# Reading a minibinder's interface with a bacterial MbtH domain protein

The surface that this 78-residue minibinder covers on its target, a bacterial MbtH domain protein, consists mostly of strands and neighboring loops. It presents exposed backbone, leucine and tyrosine side chains, and several arginines.

Target sequence: MNELVQRLSEGEHPVEASLRPEKTATALKESIDRGYVHIKFTDTRGGTDLGVRLDREASNFNEADFEHQTGKVQLVGNLTLNYVKVRCIADIDLATLEGKGYLEPVEA

Starting binder sequence: MEEIPESIRKMSGVTNFIVELPKYIVHLAIERDKKGYIIDVTIRDANKGGKKVAEFEVKAKNKDEVIRIVLAILKALQ

Folding the sequences together gives this model.
């Protein structure tokens, strides 16, 4: 298995929402609405920024206030990283756009 | 690198590659858009703490074009 995938699947890692126009909760909401988010794992050299197809049914937005940038979200999604299918689970605080996350290899 | 074309041909969502070259680390995130594909490219310096040196996106019509663009980028950065 790819070493980076294995590393990011072991334990929890610091993450942040990676946003292009601006780093705001509103921008994150727009990415969520498109069903595609970027999650950056910040404890690797230069960070590891991953594109993730959001699974809205597995994600949790019940404590989120995007307008006031308060609360939190749990983002769950799917991607392939270096030929390995994985899920990404990330808990993001909306005031900071940072949190904890990890990858979970998907059995064929 | 040989597996990249096959992985792109088999992709069904978002596919990410982190490619370590001698001077650069290349991050590729490829997603299917409504009318084609978007390739997000981030290039980082392999030796200076991974500082970002370039970032851009490229649109492609189909998987064959995605493969050609990705391989051209990686060849140019080797």
């Amino acid at each position: 298995m790819n070493e980076l995938v294995q590393r990011l699947s072991e334990g929890e890692h610091p993450v942040e929402a990676s946003l292009r126009p601006e780093k705001t909760a509103t921008a994150l909401k727009e990415s969520i609405d498109r069903g595609y988010v970027h999650i950056k794992f910040t404890d690797t050299r230069g960070g590891t920024d991953l594109g993730v197809r959001l699974d809205r049914e597995a994600s949790n937005f019940n404590e989120a206030d995007f307008e006031h940038q308060t609360g939190k979200v749990q983002l769950v999604g799917n991607l392939t990283l270096n030929y390995v299918k994985v899920r990404c689970i990330a808990d993001i605080d909306l005031a900071t756009l940072e949190g904890k996350g990890y990858l979970e290899p998907v059995e064929a | 690198m040989e597996e990249i074309p096959e992985s792109i041909r088999k992709m069904s969502g978002v596919t990410n590659f982190i490619v370590e070259l001698p001077k650069y680390i290349v991050h590729l995130a490829i997603e299917r858009d409504k009318k084609g594909y978007i390739i997000d490219v981030t290039i980082r310096d392999a030796n200076k703490g991974g500082k970002k040196v370039a970032e851009f996106e490229v649109k492609a019509k189909n998987k064959d074009e995605v493969i050609r663009i990705v391989l051209a980028i990686l060849k140019a950065l080797q």

All structures and all shifts in binding described here are computed, and none has been checked by measurement. Each round mutates the binder and compares the variant with the running best, which at first is the starting design.

## 1. What do Ile4 to Thr and Asn16 to His do together?

The pair is predicted to impair binding and is dropped. In the starting binder, Ile4 in helix 1 rests against target Tyr83. Asn16, in the binder's first strand, lies against target Leu50 and Leu81 and hydrogen bonds to the backbone of Gly51, Thr80 and Asn82. The variant cannot be placed reliably on the target, and neither mutation can be blamed alone.

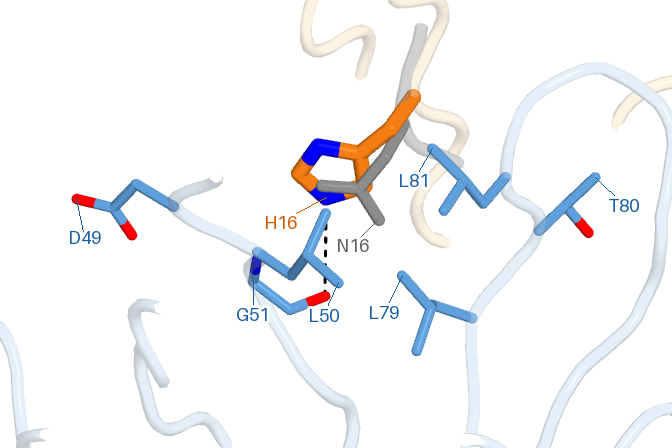
Asn16 to His, with the old side chain in gray, the new one in orange, and target residues including Leu50, Gly51 and Thr80 in blue. Only one of the repeated predictions is pictured each time, with dashes for its possible hydrogen bonds; the discussion ignores those that don't recur across predictions.

## 2. How does Thr15 to Gln fare?

Predicted affinity is about the same, so Thr15 stays. This strand 1 residue only grazes target Thr80, whereas the longer glutamine lies against it and forms a hydrogen bond. The new bond may simply replace one that these polar groups would otherwise make with water.

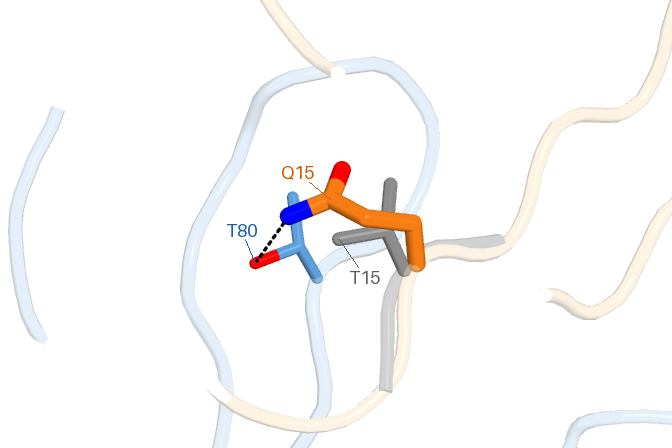
Thr15 to Gln beside target Thr80.

## 3. What follows from Arg44 to Tyr with Gly50 to Asn?

The combination is computed to be roughly neutral and is not kept. Binder Arg44, in strand 3, hydrogen bonds to the backbone of target Gly46 but sits near the like charge of target Lys40. Tyrosine removes both the bond and the charge, and scarcely reaches either residue.

Meanwhile, Asn50 in a binder loop settles against target Gly46, binder Ile25 meets target Arg45, and binder His27 bonds to the target backbone at Gly47 and Asp49. Gains and losses may cancel.

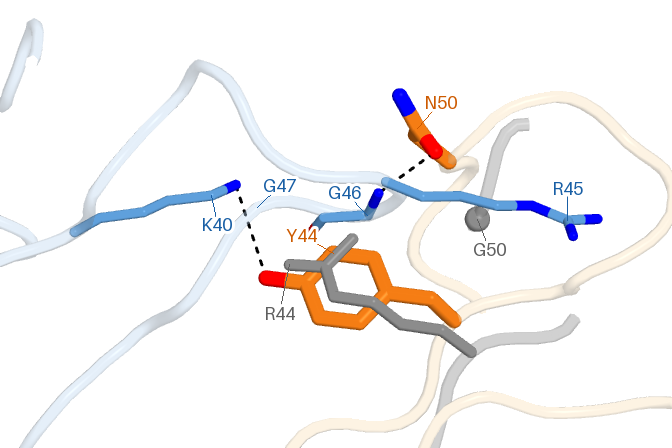
Arg44 to Tyr and Gly50 to Asn near target Lys40, Arg45, Gly46 and Gly47.

## 4. What is the effect of Val14 to Leu?

Predicted affinity falls, and the running best is unchanged. From a binder loop, Val14 nestles against target Tyr36, Gly51 and Arg53, while its backbone bonds to that of target Thr80. The leucine variant has no dependable modelled position, so its contacts are unknown. One inference is that the site has little room for a longer side chain, even a nonpolar one.

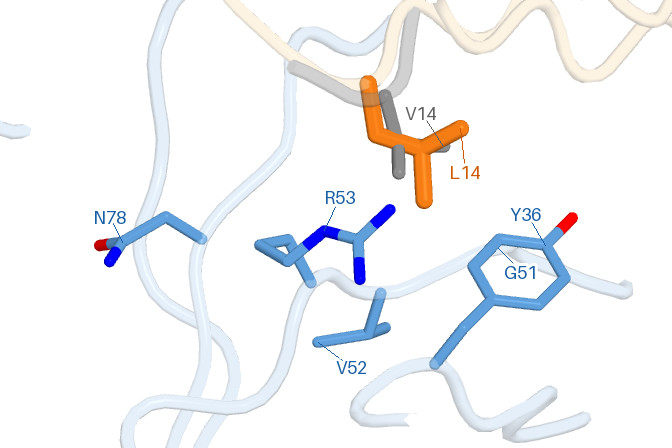
Val14 to Leu among target Tyr36, Gly51, Val52, Arg53 and Asn78.

## 5. How does the binder respond to Val14 to Gln with Asn16 to His?

This pair is computed to be unfavorable and is set aside. Gln14 gains a hydrogen bond to target Tyr36 but gives up valine's contact with target Arg53. His16 preserves the backbone pairing and reaches target Leu79, yet loses asparagine's side-chain bond to the backbone of target Thr80. Binder Glu31 also loses its salt bridge to target Arg53, and binder Glu55 its packing against target Arg20. Either mutation could be responsible.

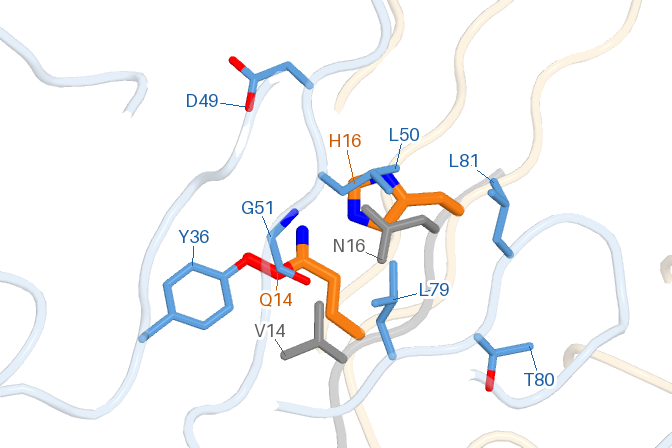
Val14 to Gln and Asn16 to His with target Tyr36, Gly51, Leu79 and Thr80.

## 6. Does Glu55 to Asp change anything?

Predicted affinity holds about level, and Glu55 remains. From the binder's strand 4, either acid lies against target Arg20 and forms a salt bridge with it. Arginine is long and flexible, which may let it accommodate a partner that is one carbon shorter.

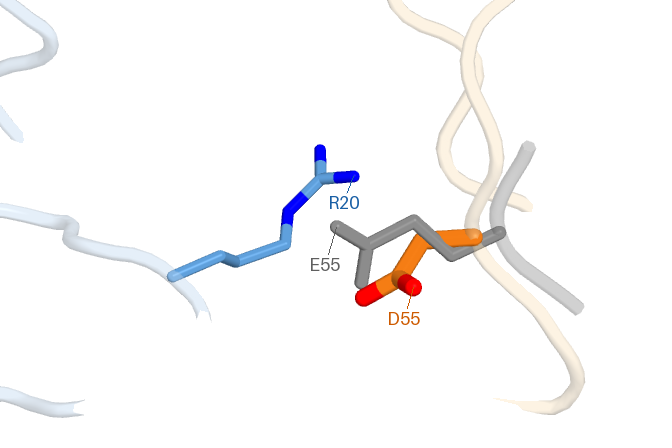
Glu55 to Asp next to target Arg20.

## 7. What happens with Asn16 to Leu and Phe17 to Leu?

Predicted affinity falls sharply, so neither is carried forward. Before the change, binder Asn16 bonds to the target backbone and its neighbor Phe17 leans on target Tyr83. Afterward, the modelled complex is too uncertain to interpret. Leucine is close to asparagine in size but has no side-chain hydrogen bonding groups, which plausibly matters here, although losing the aromatic ring at position 17 may also contribute.

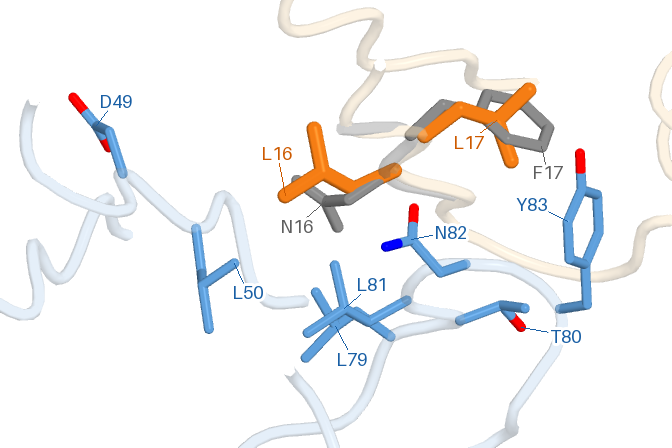
Asn16 to Leu and Phe17 to Leu with target Leu50, Thr80, Leu81 and Tyr83.

## 8. Where does Gly49 to Gln leave the design?

The mutation is computed to make little difference and is not adopted. Binder Gly49 sits in a loop that just skims target Arg45 and Gly46, and glutamine does no more. The added side chain apparently finds no partner at this edge of the interface.

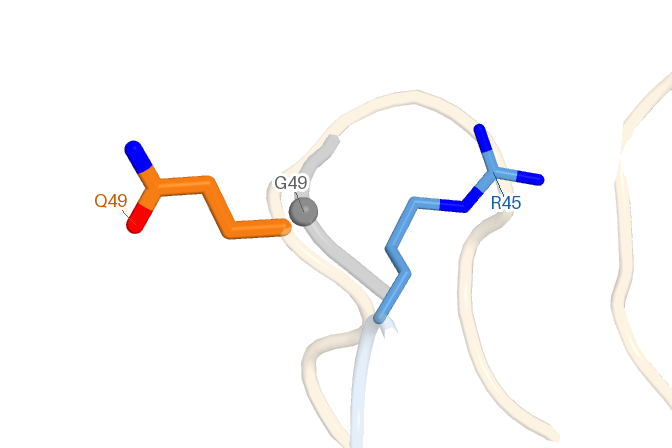
Gly49 to Gln near target Arg45.

## 9. What comes of Ile18 to Val with Arg44 to Asp?

The pair is predicted to improve binding, and this variant becomes the running best. In strand 1, Val18 keeps isoleucine's contact with target Leu4 and its backbone hydrogen bond to target Asn82, while trading target Thr48 for Leu81. Asp44 gives up arginine's contacts with target Gly46, but forms a salt bridge with target Lys40 where like charges previously met. Binder Asn16 also gains contact with target Leu79, and binder His27 with target Asp49.

A closer strand fit and better charge matching are both plausible, and this round alone cannot separate them.

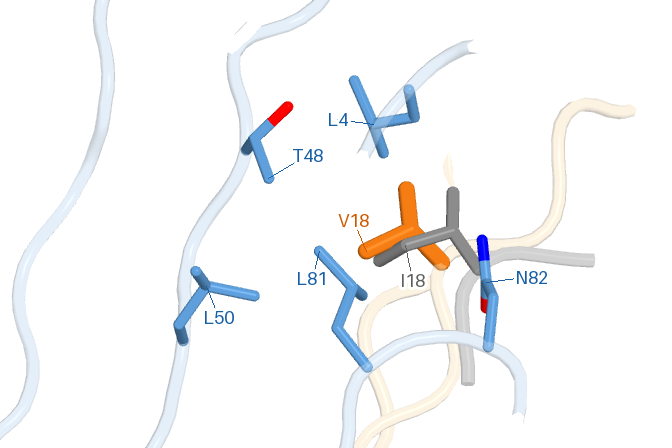
Ile18 to Val among target Leu4, Thr48, Leu50, Leu81 and Asn82.

## 10. How does Ala46 to Val compare?

Predicted affinity hardly moves, so Ala46 stays. In this binder loop, alanine's backbone hydrogen bond to target Arg45 gives way to valine's packing against the same residue. Binder Asn16 and Val18 lose touch with target Leu79 and Leu81, respectively. The exchange appears to be about even.

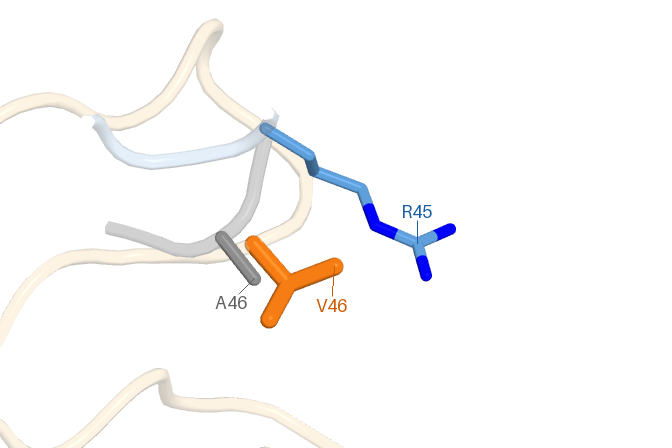
Ala46 to Val beside target Arg45.

## 11. What do Val14 to Lys and His27 to Thr bring?

They are predicted to impair binding severely and are discarded. In the running best, Val14 sits against target Tyr36, Gly51 and Arg53, while His27 in strand 2 touches target Thr48 and Asp49 and bonds to the latter's backbone. No trustworthy arrangement emerges for the variant. A long, positive lysine may be poorly suited to a spot beside target Arg53, but the shorter threonine could also cost contacts.

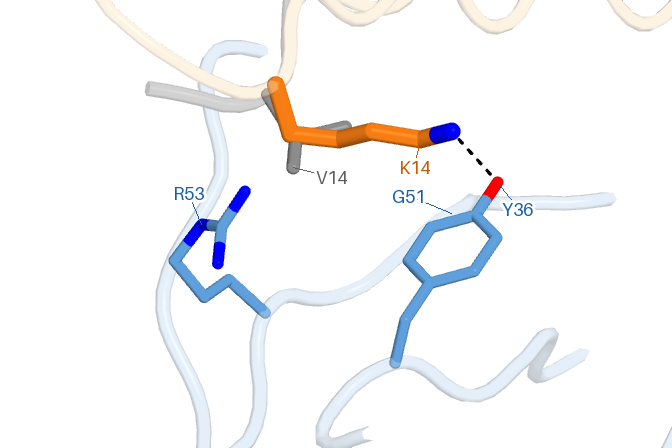
Val14 to Lys with target Tyr36, Gly51 and Arg53.

## 12. How do Glu3 to Trp and Ile25 to Asp turn out?

Predicted affinity decreases, and the running best stands. In helix 1, Trp3 keeps glutamate's contact with target Tyr83 and adds Asn82. In strand 2, Asp25 replaces isoleucine's packing against target Arg45 and Gly46 with a salt bridge to Arg45.

However, binder Glu20 loses its own bridge to that arginine and merely rests against it, so the acids may be competing. Binder Asn16 and His27 also lose packing against target Leu79 and Asp49, respectively. Each mutation's share is unresolved.

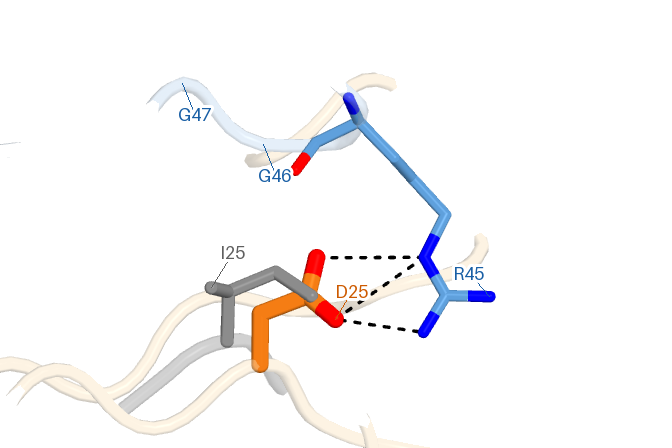
Ile25 to Asp near target Arg45, Gly46 and Gly47.

## 13. What does Asn16 to Phe do?

The mutation is computed to be strongly unfavorable, and Asn16 is retained. Asparagine fits among target Leu50, Gly51, Leu79 and Leu81, with its amide bonded to the target backbone. The phenylalanine variant cannot be positioned with any certainty. Although nearby leucines might seem to invite a hydrophobic ring, this single change suggests a need for a small polar group, consistent with the earlier histidine and leucine variants.

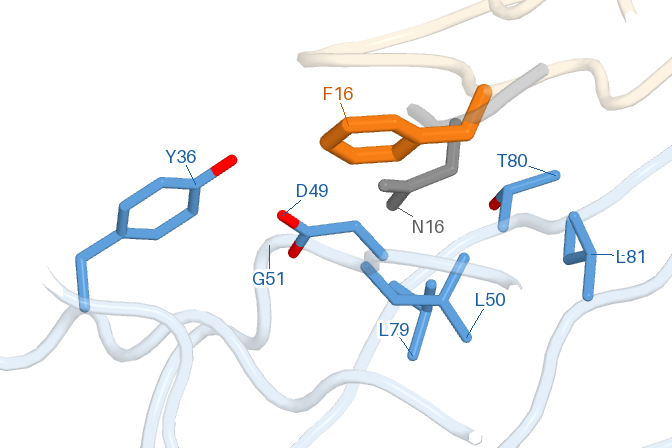
Asn16 to Phe among target Leu50, Gly51, Leu79, Thr80 and Leu81.

## 14. What is the result of Val14 to Pro?

Predicted affinity rises, and Pro14 joins Val18 and Asp44 in the running best. Proline keeps the contacts with target Tyr36 and Arg53 and the backbone bond to Thr80, and touches target Leu79 in place of Gly51. Binder Asp40 gains contact with target His38 but loses a hydrogen bond to Tyr36, while binder Val18 and His27 lose packing against target Leu81 and Asp49, respectively.

Proline's compact ring may suit the space and stiffen the loop. That reading fits the poorer predictions for variants carrying the longer leucine, glutamine or lysine.

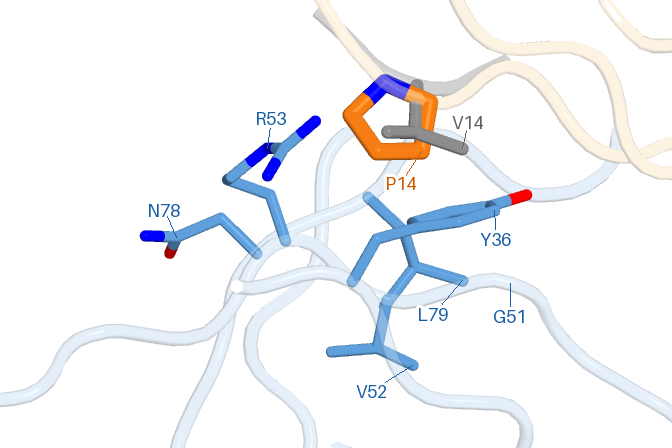
Val14 to Pro with target Tyr36, Val52, Arg53 and Leu79.

## 15. How does Glu3 to Arg play out?

This charge reversal is computed to be favorable, and Arg3 enters the running best. Both side chains lie against target Tyr83, and the contact gained is elsewhere, between binder Pro14 and target Val52. Arginine's positive group can interact well with an aromatic ring, which is a possible reason, though the contacts do not establish it.

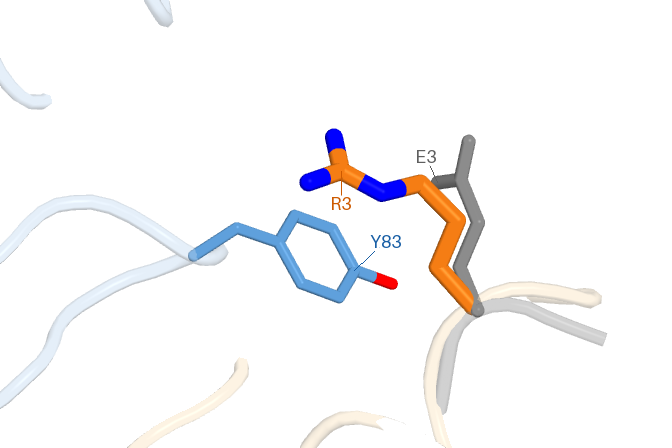
Glu3 to Arg beside target Tyr83.

## 16. What happens on returning Asp44 to Arg?

Predicted affinity is essentially unchanged, so Asp44 stays. In the running best, the aspartate no longer bridges to target Lys40 and only brushes target Gly46. Arginine recovers its packing and hydrogen bond with Gly46, along with the like charge near Lys40. This tolerance suggests that Val18 supplies the gain in round 9, although the binder has since changed at other positions.

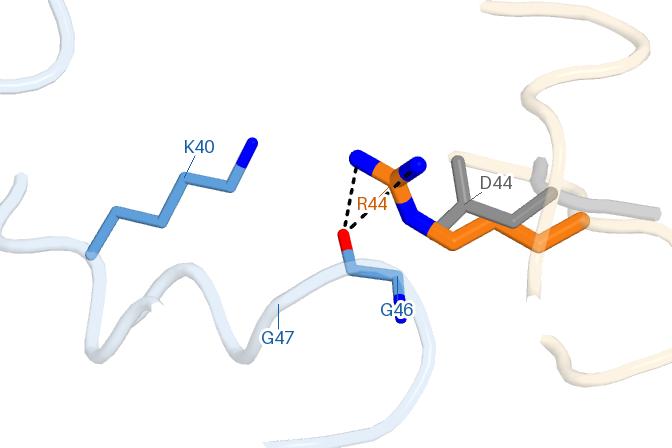
Asp44 to Arg near target Lys40, Gly46 and Gly47.

## 17. How does Arg3 to Ile fare?

Predicted affinity decreases steeply, and Arg3 is kept. Isoleucine still touches target Tyr83, and binder Asp44 gains contact with target Gly46, so the contacts do not explain the drop. A long, charged side chain may suit this position better than a hydrophobic one, which would also fit the tryptophan variant.

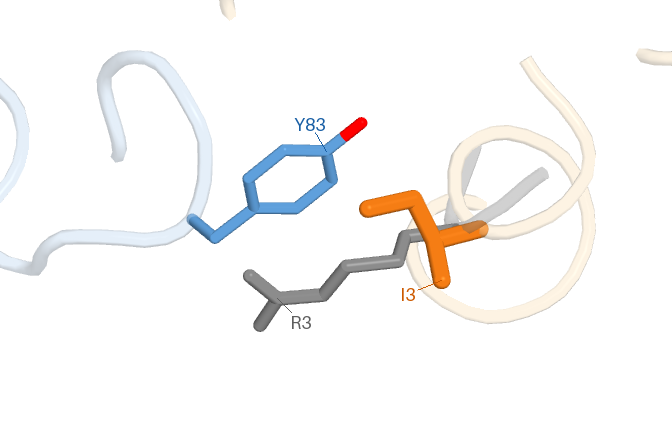
Arg3 to Ile beside target Tyr83.

## The best design and what the target favors

The best design of the series comes from round 15 and carries Glu3 to Arg, Val14 to Pro, Ile18 to Val and Arg44 to Asp. Its predicted binding is far better than the starting design's, and its interface is modelled with confidence.

Final binder sequence: MERIPESIRKMSGPTNFVVELPKYIVHLAIERDKKGYIIDVTIDDANKGGKKVAEFEVKAKNKDEVIRIVLAILKALQ

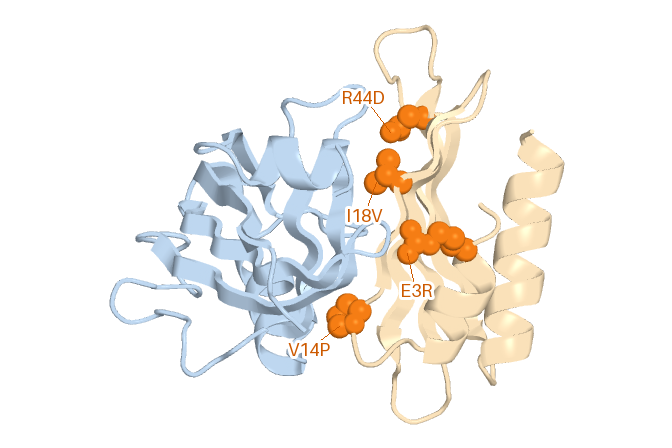
The whole final complex, with the target in pale blue, the binder in pale orange, and side chains that differ from the start as orange spheres.

The predictions favor a binder whose loop and first strand pair with the target backbone at Thr80 and Asn82. Binder position 16 does best with asparagine, whose amide bonds to backbone amid the target's leucines. Position 14 favors a compact residue against target Tyr36 and Arg53, with proline ahead of valine. Valine suits position 18 beside target Leu4, though it is never tested alone.

Around target Tyr83, the favored arrangement has arginine at binder position 3, alongside Ser7 and Phe17. The target's arginines are met by acids: binder Glu20 pairs with target Arg45, binder Glu31 with target Arg53, and binder Asp40 and Glu55 with target Arg20. Aspartate serves about equally well at position 55.

The predictions argue against bulky or nonpolar replacements at binder position 16, longer side chains at 14 and isoleucine at 3. More tentatively, they discourage adding an acid beside a target arginine that already has a partner. The substitutions tried at binder positions 15, 44, 46, 49 and 50 appear to matter little, so the predictions favor a close fit along the paired strand over extra contacts at its margins.